The target is the UPF0237 protein DEQ85_05000 from Bacillota, or possibly one domain of it.

Target sequence: MKAIVTIVGKDQVGIIANVCSQLAACNINILEISQKIMDGFFTMMLVTDLSGCKQPLDEVSELLKTCAEGKTLSIRIQREDMFDAMYKL

Starting nanobody, numbered sequentially along the chain: DVQLVESGGGLVQPGGSLRLSCAASESIVSRYSMAWYRQGPGEQRELVAVILKSGFINYADSVKGRFTISRDNAKNMVYLLMSNLRPEDTAVYYCNRPSRKPWGQGTQVTVSS

Here is the predicted structure of the unmutated complex.
């Protein structure tokens, strides 16, 4: 199962390292990374493989959101098949 | 609303130990993920430790090997055992469900000689 992690915000210091560490702790492999930075805002998308992840997606979502606590960041994780279905209608 | 009350803070010397407690007003500790956060003077609130519903535990890099999160489902309590405390651990410590508000009063931990 693949999922898309989306990170949007201003606070970049250490955020990529923190998110990647949390994904690694859940045994989630990162397949692809895409990033853009515009006037201090950044958008990052991670294509991830959850096949080795034992935690349910809602718990992974909770864990990732802890990375954004107290920061100007939005972090979401969505199943890739649900994402594709929404956009291919 | 569920009430979460932090306790166990205090003044301690560097290298010392403290155990923080988080008492929940309802039986939520076994049913939800729980986390400890801290906020130092002039700093943003940061994650210290999280224990997920599944029992998965993760720590901030700055506290790995020194702090231990645990829970007691029978007592509806979450704990943070802090060892080898350093001055930079000085903060108000809060417990909550991940990304939930409101925050409690917290418990002050001061590490100073």
């Amino acid at each position: 199962m693949k999922a898309i992690v989306t990170i949007v915000g201003k606070d970049q210091v250490g955020i990529i390292a923190n998110v990647c560490s949390q994904l690694a702790a859940c045994n989630i492999n990162i397949l692809e990374i895409s990033q853009k930075i515009m006037d201090g805002f950044f958008t990052m998308m991670l294509v991830t493989d959850l096949s080795g992840c034992k935690q349910p997606l809602d718990e992974v979502s909770e864990l990732l959101k802890t990375c954004a606590e107290g920061k100007t960041l939005s972090i979401r994780i969505q199943r890739e098949d649900m994402f594709d279905a929404m956009y291919k209608l | 609303d569920v009430q979460l009350v932090e306790s166990g803070g205090g003044l301690v010397q560097p290298g010392g130990s403290l155990r923080l407690s988080c008492a929940a007003s309802e039986s939520i500790v076994s049913r939800y993920s729980m986390a400890w956060y801290r906020q130092g003077p002039g700093e943003q609130r940061e994650l210290v430790a999280v224990i997920l519903k599944s029992g998965f535990i993760n720590y901030a890099d700055s506290v790995k090997g020194r702090f231990t999160i645990s829970r007691d489902n029978a007592k509806n309590m979450v704990y943070l055992l802090m060892s080898n405390l350093r001055p930079e651990d000085t903060a108000v410590y809060y417990c909550n469900r991940p990304s939930r508000k409101p925050w409690g009063q917290g418990t002050q931990v001061t590490v100073s000689s």

All structures and binding outcomes described here are computational predictions, not measurements.

## Candidate 1: positions 32, 33 and 54

Under the mutations tyrosine 32 to histidine, serine 33 to alanine and serine 54 to glycine, predicted binding is far better. Ala33 packs against the target's Glu62 and hydrogen-bonds to it through the backbone, while His32 grazes the same glutamate. Gly54 gives up the serine's side-chain bond to the target's Glu59 but keeps the backbone bond. New packing also appears, with the binder's Leu52 on Leu63 and its Val50 and Pro98 on Thr66. Smaller side chains may let the binder sit closer to this helix, although no mutation can be credited individually. This candidate becomes the template.

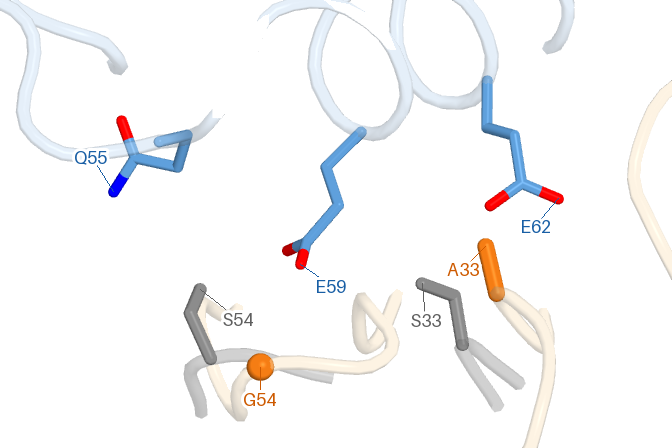
Serine 33 to alanine and serine 54 to glycine near Glu59 and Glu62, with old side chains gray, new ones orange and target residues blue. Here and below, any dashes link polar atoms that lie close in one sampled model; the discussion ignores those that don't recur across predictions.

## Candidate 2: positions 33, 56 and 58

The variant with alanine 33 to histidine, phenylalanine 56 to leucine and asparagine 58 to aspartate is predicted to engage the target far less strongly than the template. No reliable complex emerges. In the template, Ala33 lies against the target's Glu62, Phe56 covers Ala25, Cys26 and Gln55, and Asn58 brushes Gln22 and Ala25. Crowding at position 33 is one possible cause.

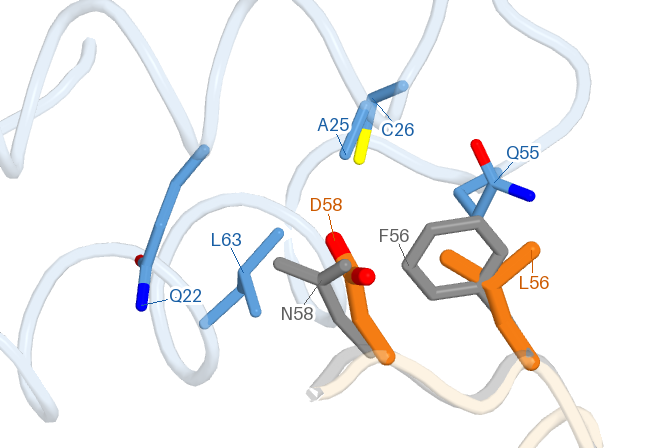
Phenylalanine 56 to leucine and asparagine 58 to aspartate, overlaid on the template's pose near the target's Gln22, Ala25 and Gln55.

## Candidate 3: position 56

For the phenylalanine 56 to tryptophan variant, the modelled interface binds better. The larger CDR2 ring keeps the contacts with the target's Ala25, Cys26 and Gln55 and also reaches Leu63, probably burying more nonpolar surface. The binder's His32 and Asn58 gain hydrogen bonds to Glu62 and Gln22, respectively, while its Val50 leaves Thr66. The tryptophan is carried forward.

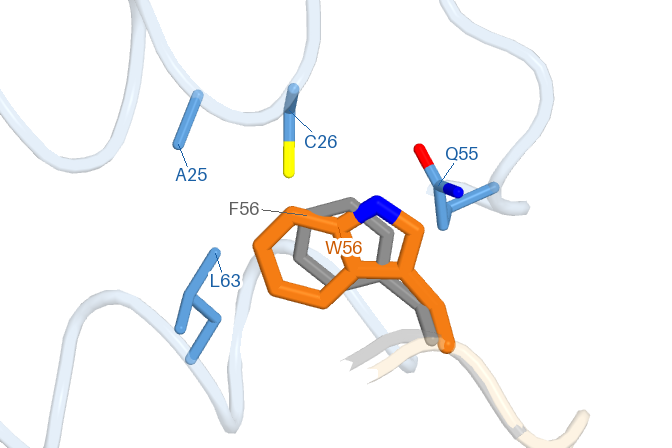
Phenylalanine 56 to tryptophan beside the target's Ala25, Cys26, Gln55 and Leu63.

## Candidate 4: positions 33, 52, 54 and 99

The variant combining alanine 33 to valine, leucine 52 to valine, glycine 54 to phenylalanine and serine 99 to alanine shows far poorer predicted binding. Its placement on the target is uncertain. Added bulk at positions 33 and 54 may obstruct backbone bonds to the target's Glu62 and Glu59, and the shorter Val52 may fall short of Leu63.

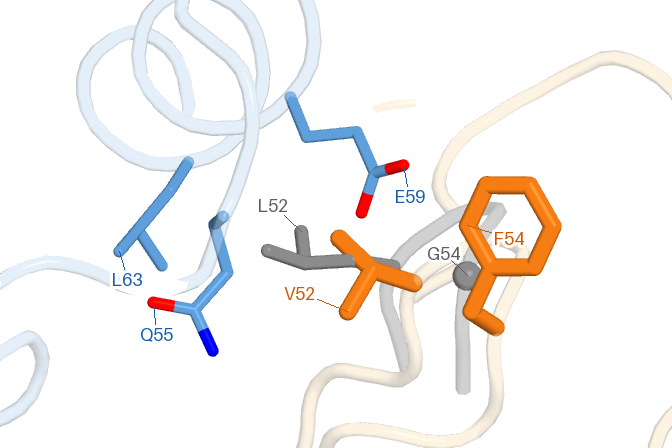
Glycine 54 to phenylalanine and leucine 52 to valine, overlaid on the template's pose near the target's Glu59 and Leu63.

## Candidate 5: position 99

Under serine 99 to aspartate, predicted binding is worse. This CDR3 residue still packs on the target's Lys65 and makes a backbone hydrogen bond to Glu69, but now brings a negative charge close to that glutamate. Repulsion in this arrangement is the likely cost, and the template keeps its serine.

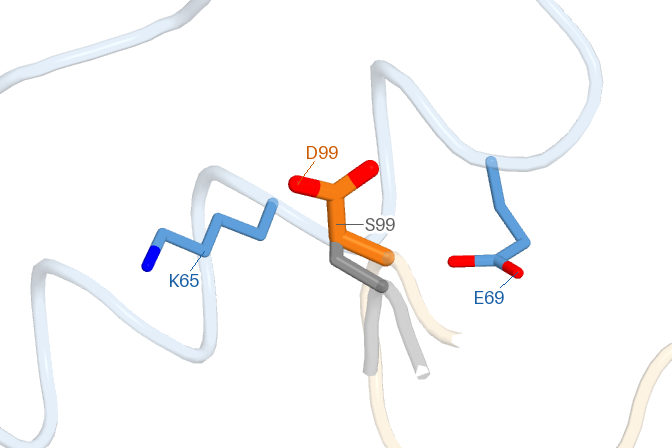
Serine 99 to aspartate beside the target's Lys65 and Glu69.

## Candidate 6: position 98

The proline 98 to arginine variant is expected to engage the target far less strongly than the template, and no dependable pose is found. Pro98 nestles against the target's Glu62, Lys65 and Thr66. Its compact ring probably both fits this space and stiffens CDR3, which a long, flexible arginine would not do.

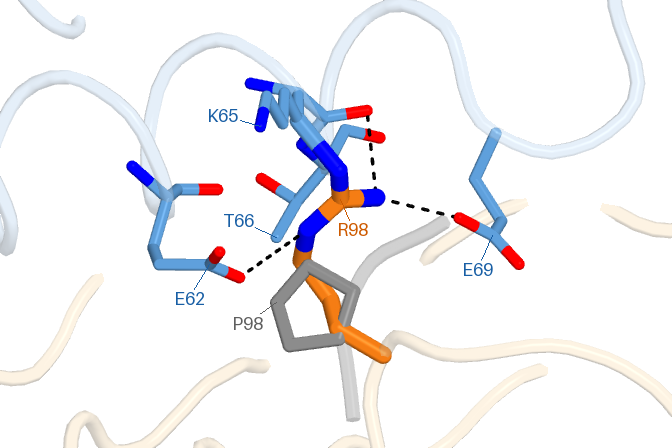
Proline 98 to arginine near the target's Glu62, Lys65 and Thr66.

## Candidate 7: positions 52, 53, 97 and 99

For the variant with leucine 52 to alanine, lysine 53 to arginine, arginine 97 to lysine and serine 99 to asparagine, the modelled interface binds far worse. The complex cannot be placed with confidence. Both basic positions keep their charge, whereas Ala52 removes most of a side chain that packs on the target's Glu59 and Leu63, making it a plausible but unproven cause.

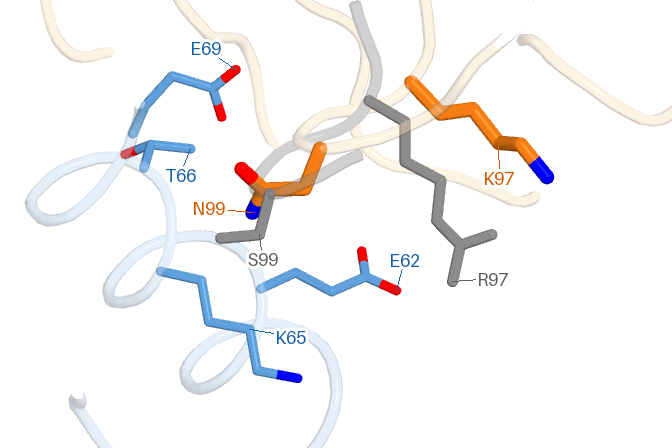
Serine 99 to asparagine and arginine 97 to lysine near the target's Glu62, Lys65 and Glu69.

## Candidate 8: position 53

The lysine 53 to histidine variant shows far poorer predicted binding, with no convincing pose. In the template, Lys53 forms a salt bridge with the target's Asp58 and lies along Glu59. Histidine is shorter and mostly neutral, so it probably suits this acidic patch less well.

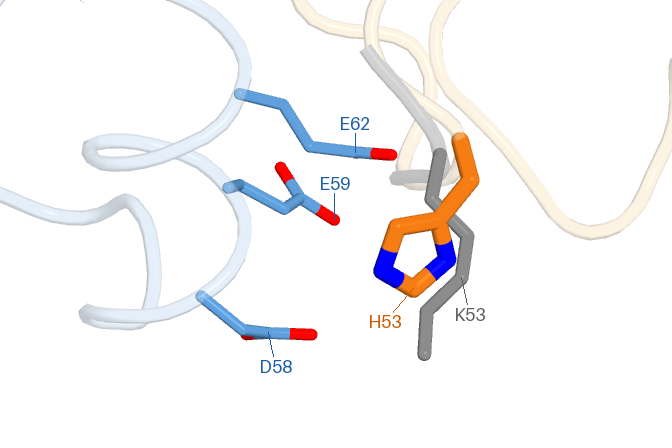
Lysine 53 to histidine near the target's Asp58, Glu59 and Glu62.

## Candidate 9: positions 54, 97, 98 and 99

Under glycine 54 to leucine, arginine 97 to tyrosine, proline 98 to leucine and serine 99 to glycine, predicted binding is far worse. No trustworthy arrangement results. The mutations add bulk beside the target's Glu59 and may loosen the CDR3 segment that meets Glu62, Lys65, Thr66 and Glu69; these effects cannot be separated.

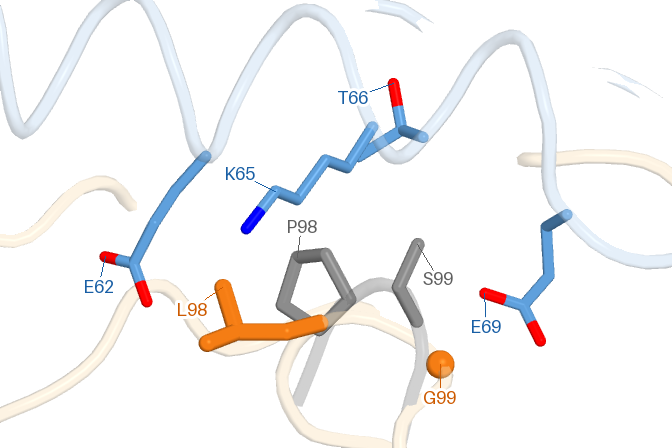
Proline 98 to leucine and serine 99 to glycine, overlaid on the template's pose near the target's Lys65, Thr66 and Glu69.

## Candidate 10: positions 54, 58 and 98

The variant with glycine 54 to phenylalanine, asparagine 58 to aspartate and proline 98 to valine is predicted to bind far less strongly than the template. Its pose is again unresolved. Each mutation alters a contact point, respectively with the target's Glu59, its Gln22 and the patch around Thr66, so any could contribute.

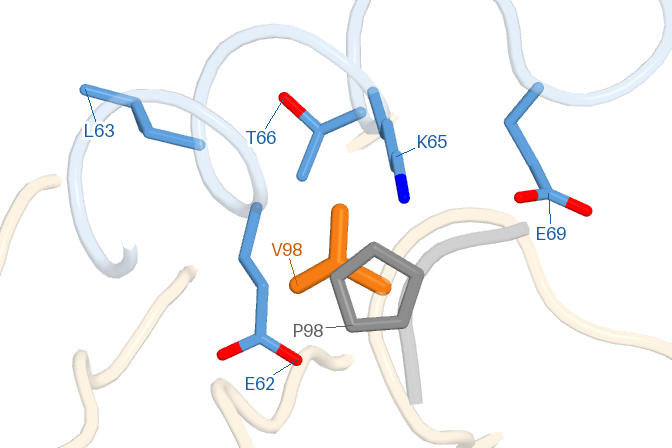
Proline 98 to valine, overlaid on the template's pose near the target's Glu62, Lys65 and Thr66.

## Candidate 11: positions 56, 58, 99 and 100

For the variant with tryptophan 56 to leucine, asparagine 58 to arginine, serine 99 to aspartate and arginine 100 to tyrosine, the modelled interface binds better. Leu56 retains only the contact with the target's Gln55, but Arg58 keeps the hydrogen bond to Gln22 and adds packing on Ala25. Asp99 now forms a salt bridge with the target's Lys65 and no longer bonds to Glu69. Tyr100 makes no steady contact, where the arginine grazed Glu69.

Elsewhere, the binder's Arg45 pairs with Glu69, its Val50 returns to Thr66 and its Pro98 leaves Lys65. Aspartate 99 is unfavorable alone in candidate 5, so its effect appears to depend on the surrounding charges finding partners. All four mutations enter the template, with credit going only to the combination.

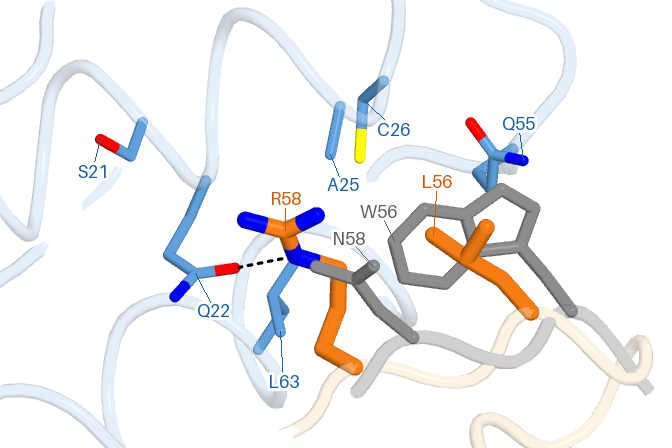
Tryptophan 56 to leucine and asparagine 58 to arginine near the target's Gln22, Ala25 and Gln55.

## Candidate 12: position 58

The arginine 58 to leucine variant shows far poorer predicted binding. The binder adopts a different pose, with Leu58 against the target's Val8, Gly9, Thr72 and Leu73. Leucine's side chain cannot hydrogen-bond to Gln22, which suggests that this polar contact helps hold the template's orientation.

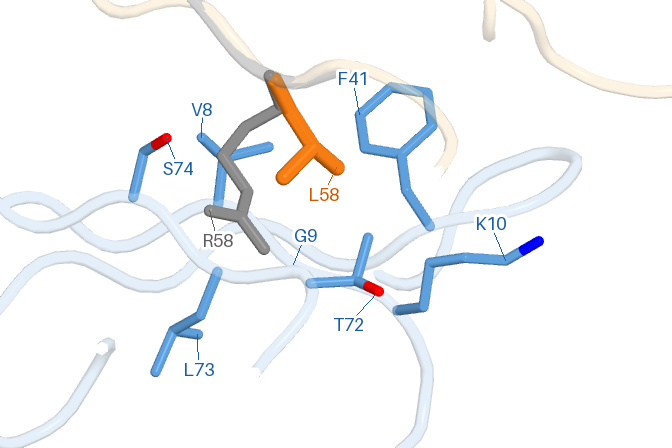
Arginine 58 to leucine, with the template laid onto the new pose near the target's Val8, Gly9, Thr72 and Leu73.

## Candidate 13: positions 33, 52, 58 and 98

Under alanine 33 to glutamate, leucine 52 to tryptophan, arginine 58 to lysine and proline 98 to methionine, predicted binding is far worse. No pose is well supported. Glu33 would face the like charge of the target's Glu62, and Trp52 may be too large for the space by Glu59 and Leu63, but neither is tested alone.

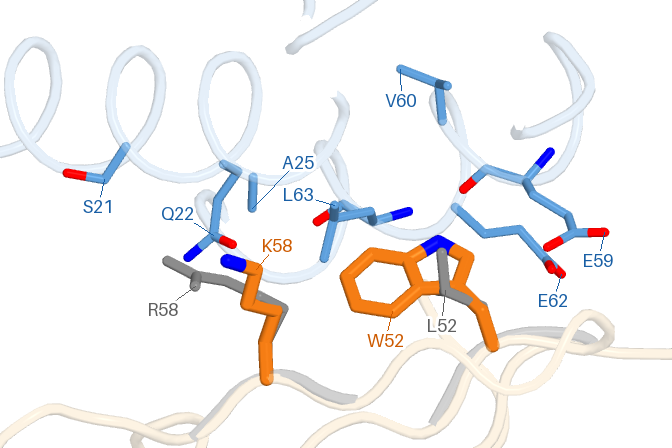
Leucine 52 to tryptophan and arginine 58 to lysine, overlaid on the template's pose near the target's Gln22, Glu59 and Leu63.

## Candidate 14: positions 34, 53, 58 and 99

The variant with methionine 34 to phenylalanine, lysine 53 to isoleucine, arginine 58 to asparagine and aspartate 99 to glycine is expected to engage the target far less strongly than the template. The binder is repositioned: Ile53 moves from the target's Glu59 to Gln22 and Ala25, and Asn58 bonds to Lys71 and the backbone of Thr66 and Cys67. Gly99 loses the Lys65 salt bridge, while position 34 still makes no steady contact. Asn58 is compatible with earlier templates, so the other mutations or their context more likely explain the shift.

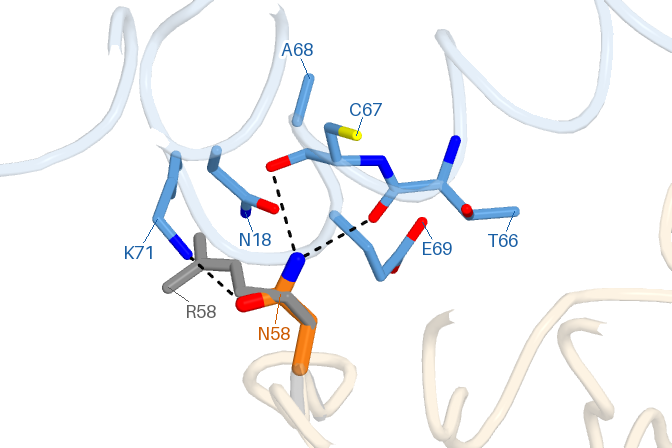
Arginine 58 to asparagine, with the template laid onto the new pose near the target's Thr66, Cys67 and Lys71.

## Candidate 15: position 54

For the glycine 54 to tyrosine variant, the modelled interface binds far worse. Tyr54 keeps the backbone bond to the target's Glu59 and adds packing on Pro56 and Glu59, while the binder's Gln44 and Lys53 also gain contacts. The contacts therefore do not explain the loss; strain in a loop better suited to glycine is one possibility.

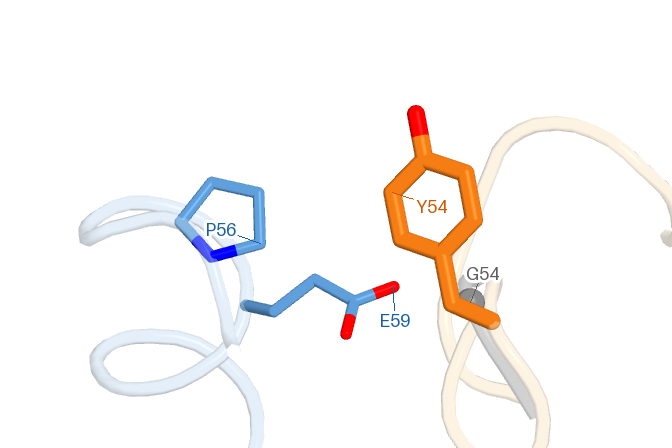
Glycine 54 to tyrosine beside the target's Pro56 and Glu59.

## Candidate 16: positions 32, 52, 98 and 99

The variant with histidine 32 to tyrosine, leucine 52 to tyrosine, proline 98 to leucine and aspartate 99 to arginine shows far poorer predicted binding. No credible complex forms. Arg99 would put a positive charge beside the target's Lys65, and the other mutations replace residues contacting Glu62, Leu63 and Thr66, leaving several possible causes.

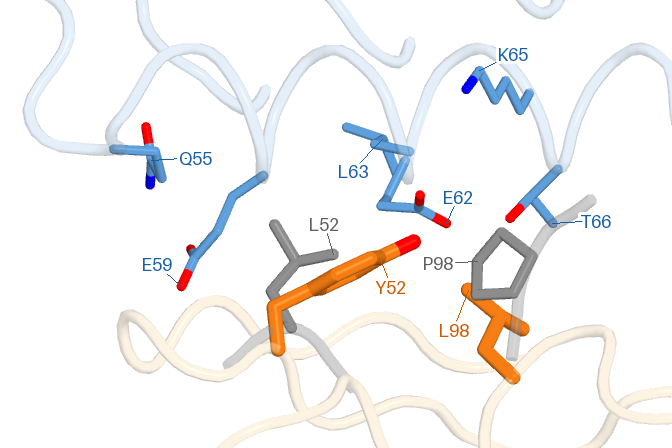
Leucine 52 to tyrosine and proline 98 to leucine, overlaid on the template's pose near the target's Glu59, Leu63 and Thr66.

## What the predictions favor

Candidate 11 is the best design overall, with far better predicted binding than the starting nanobody and an interface modelled with moderate confidence.

Final sequence: DVQLVESGGGLVQPGGSLRLSCAASESIVSRHAMAWYRQGPGEQRELVAVILKGGLIRYADSVKGRFTISRDNAKNMVYLLMSNLRPEDTAVYYCNRPDYKPWGQGTQVTVSS

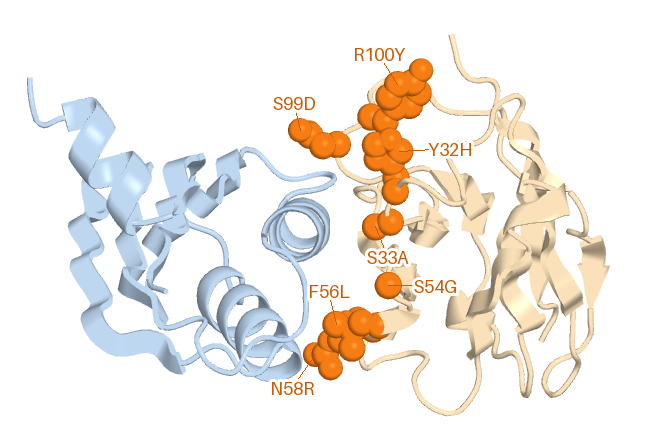
The final complex, with the target pale blue, the binder pale orange and side chains that differ from the start as orange spheres.

The predictions favor a close fit along the target's helix from Glu59 to Thr66. On the binder, this means small residues at 33 and 54, histidine at 32 to bond with Glu62, leucine at 52 against Leu63, lysine at 53 beside Glu59 and proline at 98 against Glu62 and Thr66. The framework residues Tyr37, Arg45 and Trp103 meet the target's Glu69, while Gln44 bonds to Gly70 and Leu47 packs on Thr66.

Binder position 58 favors a hydrogen-bonding side chain directed at Gln22. Position 56 takes a hydrophobic residue: tryptophan improves on phenylalanine, and leucine serves in the final combination, alongside Arg58. Aspartate at 99 appears useful only where it pairs with Lys65 and escapes repulsion from Glu69. The single mutations argue against a bulky ring at 54, leucine at 58, histidine at 53 and arginine at 98. Enlarging position 33 or replacing Leu52 also looks unfavorable, although that evidence comes only from combined mutations.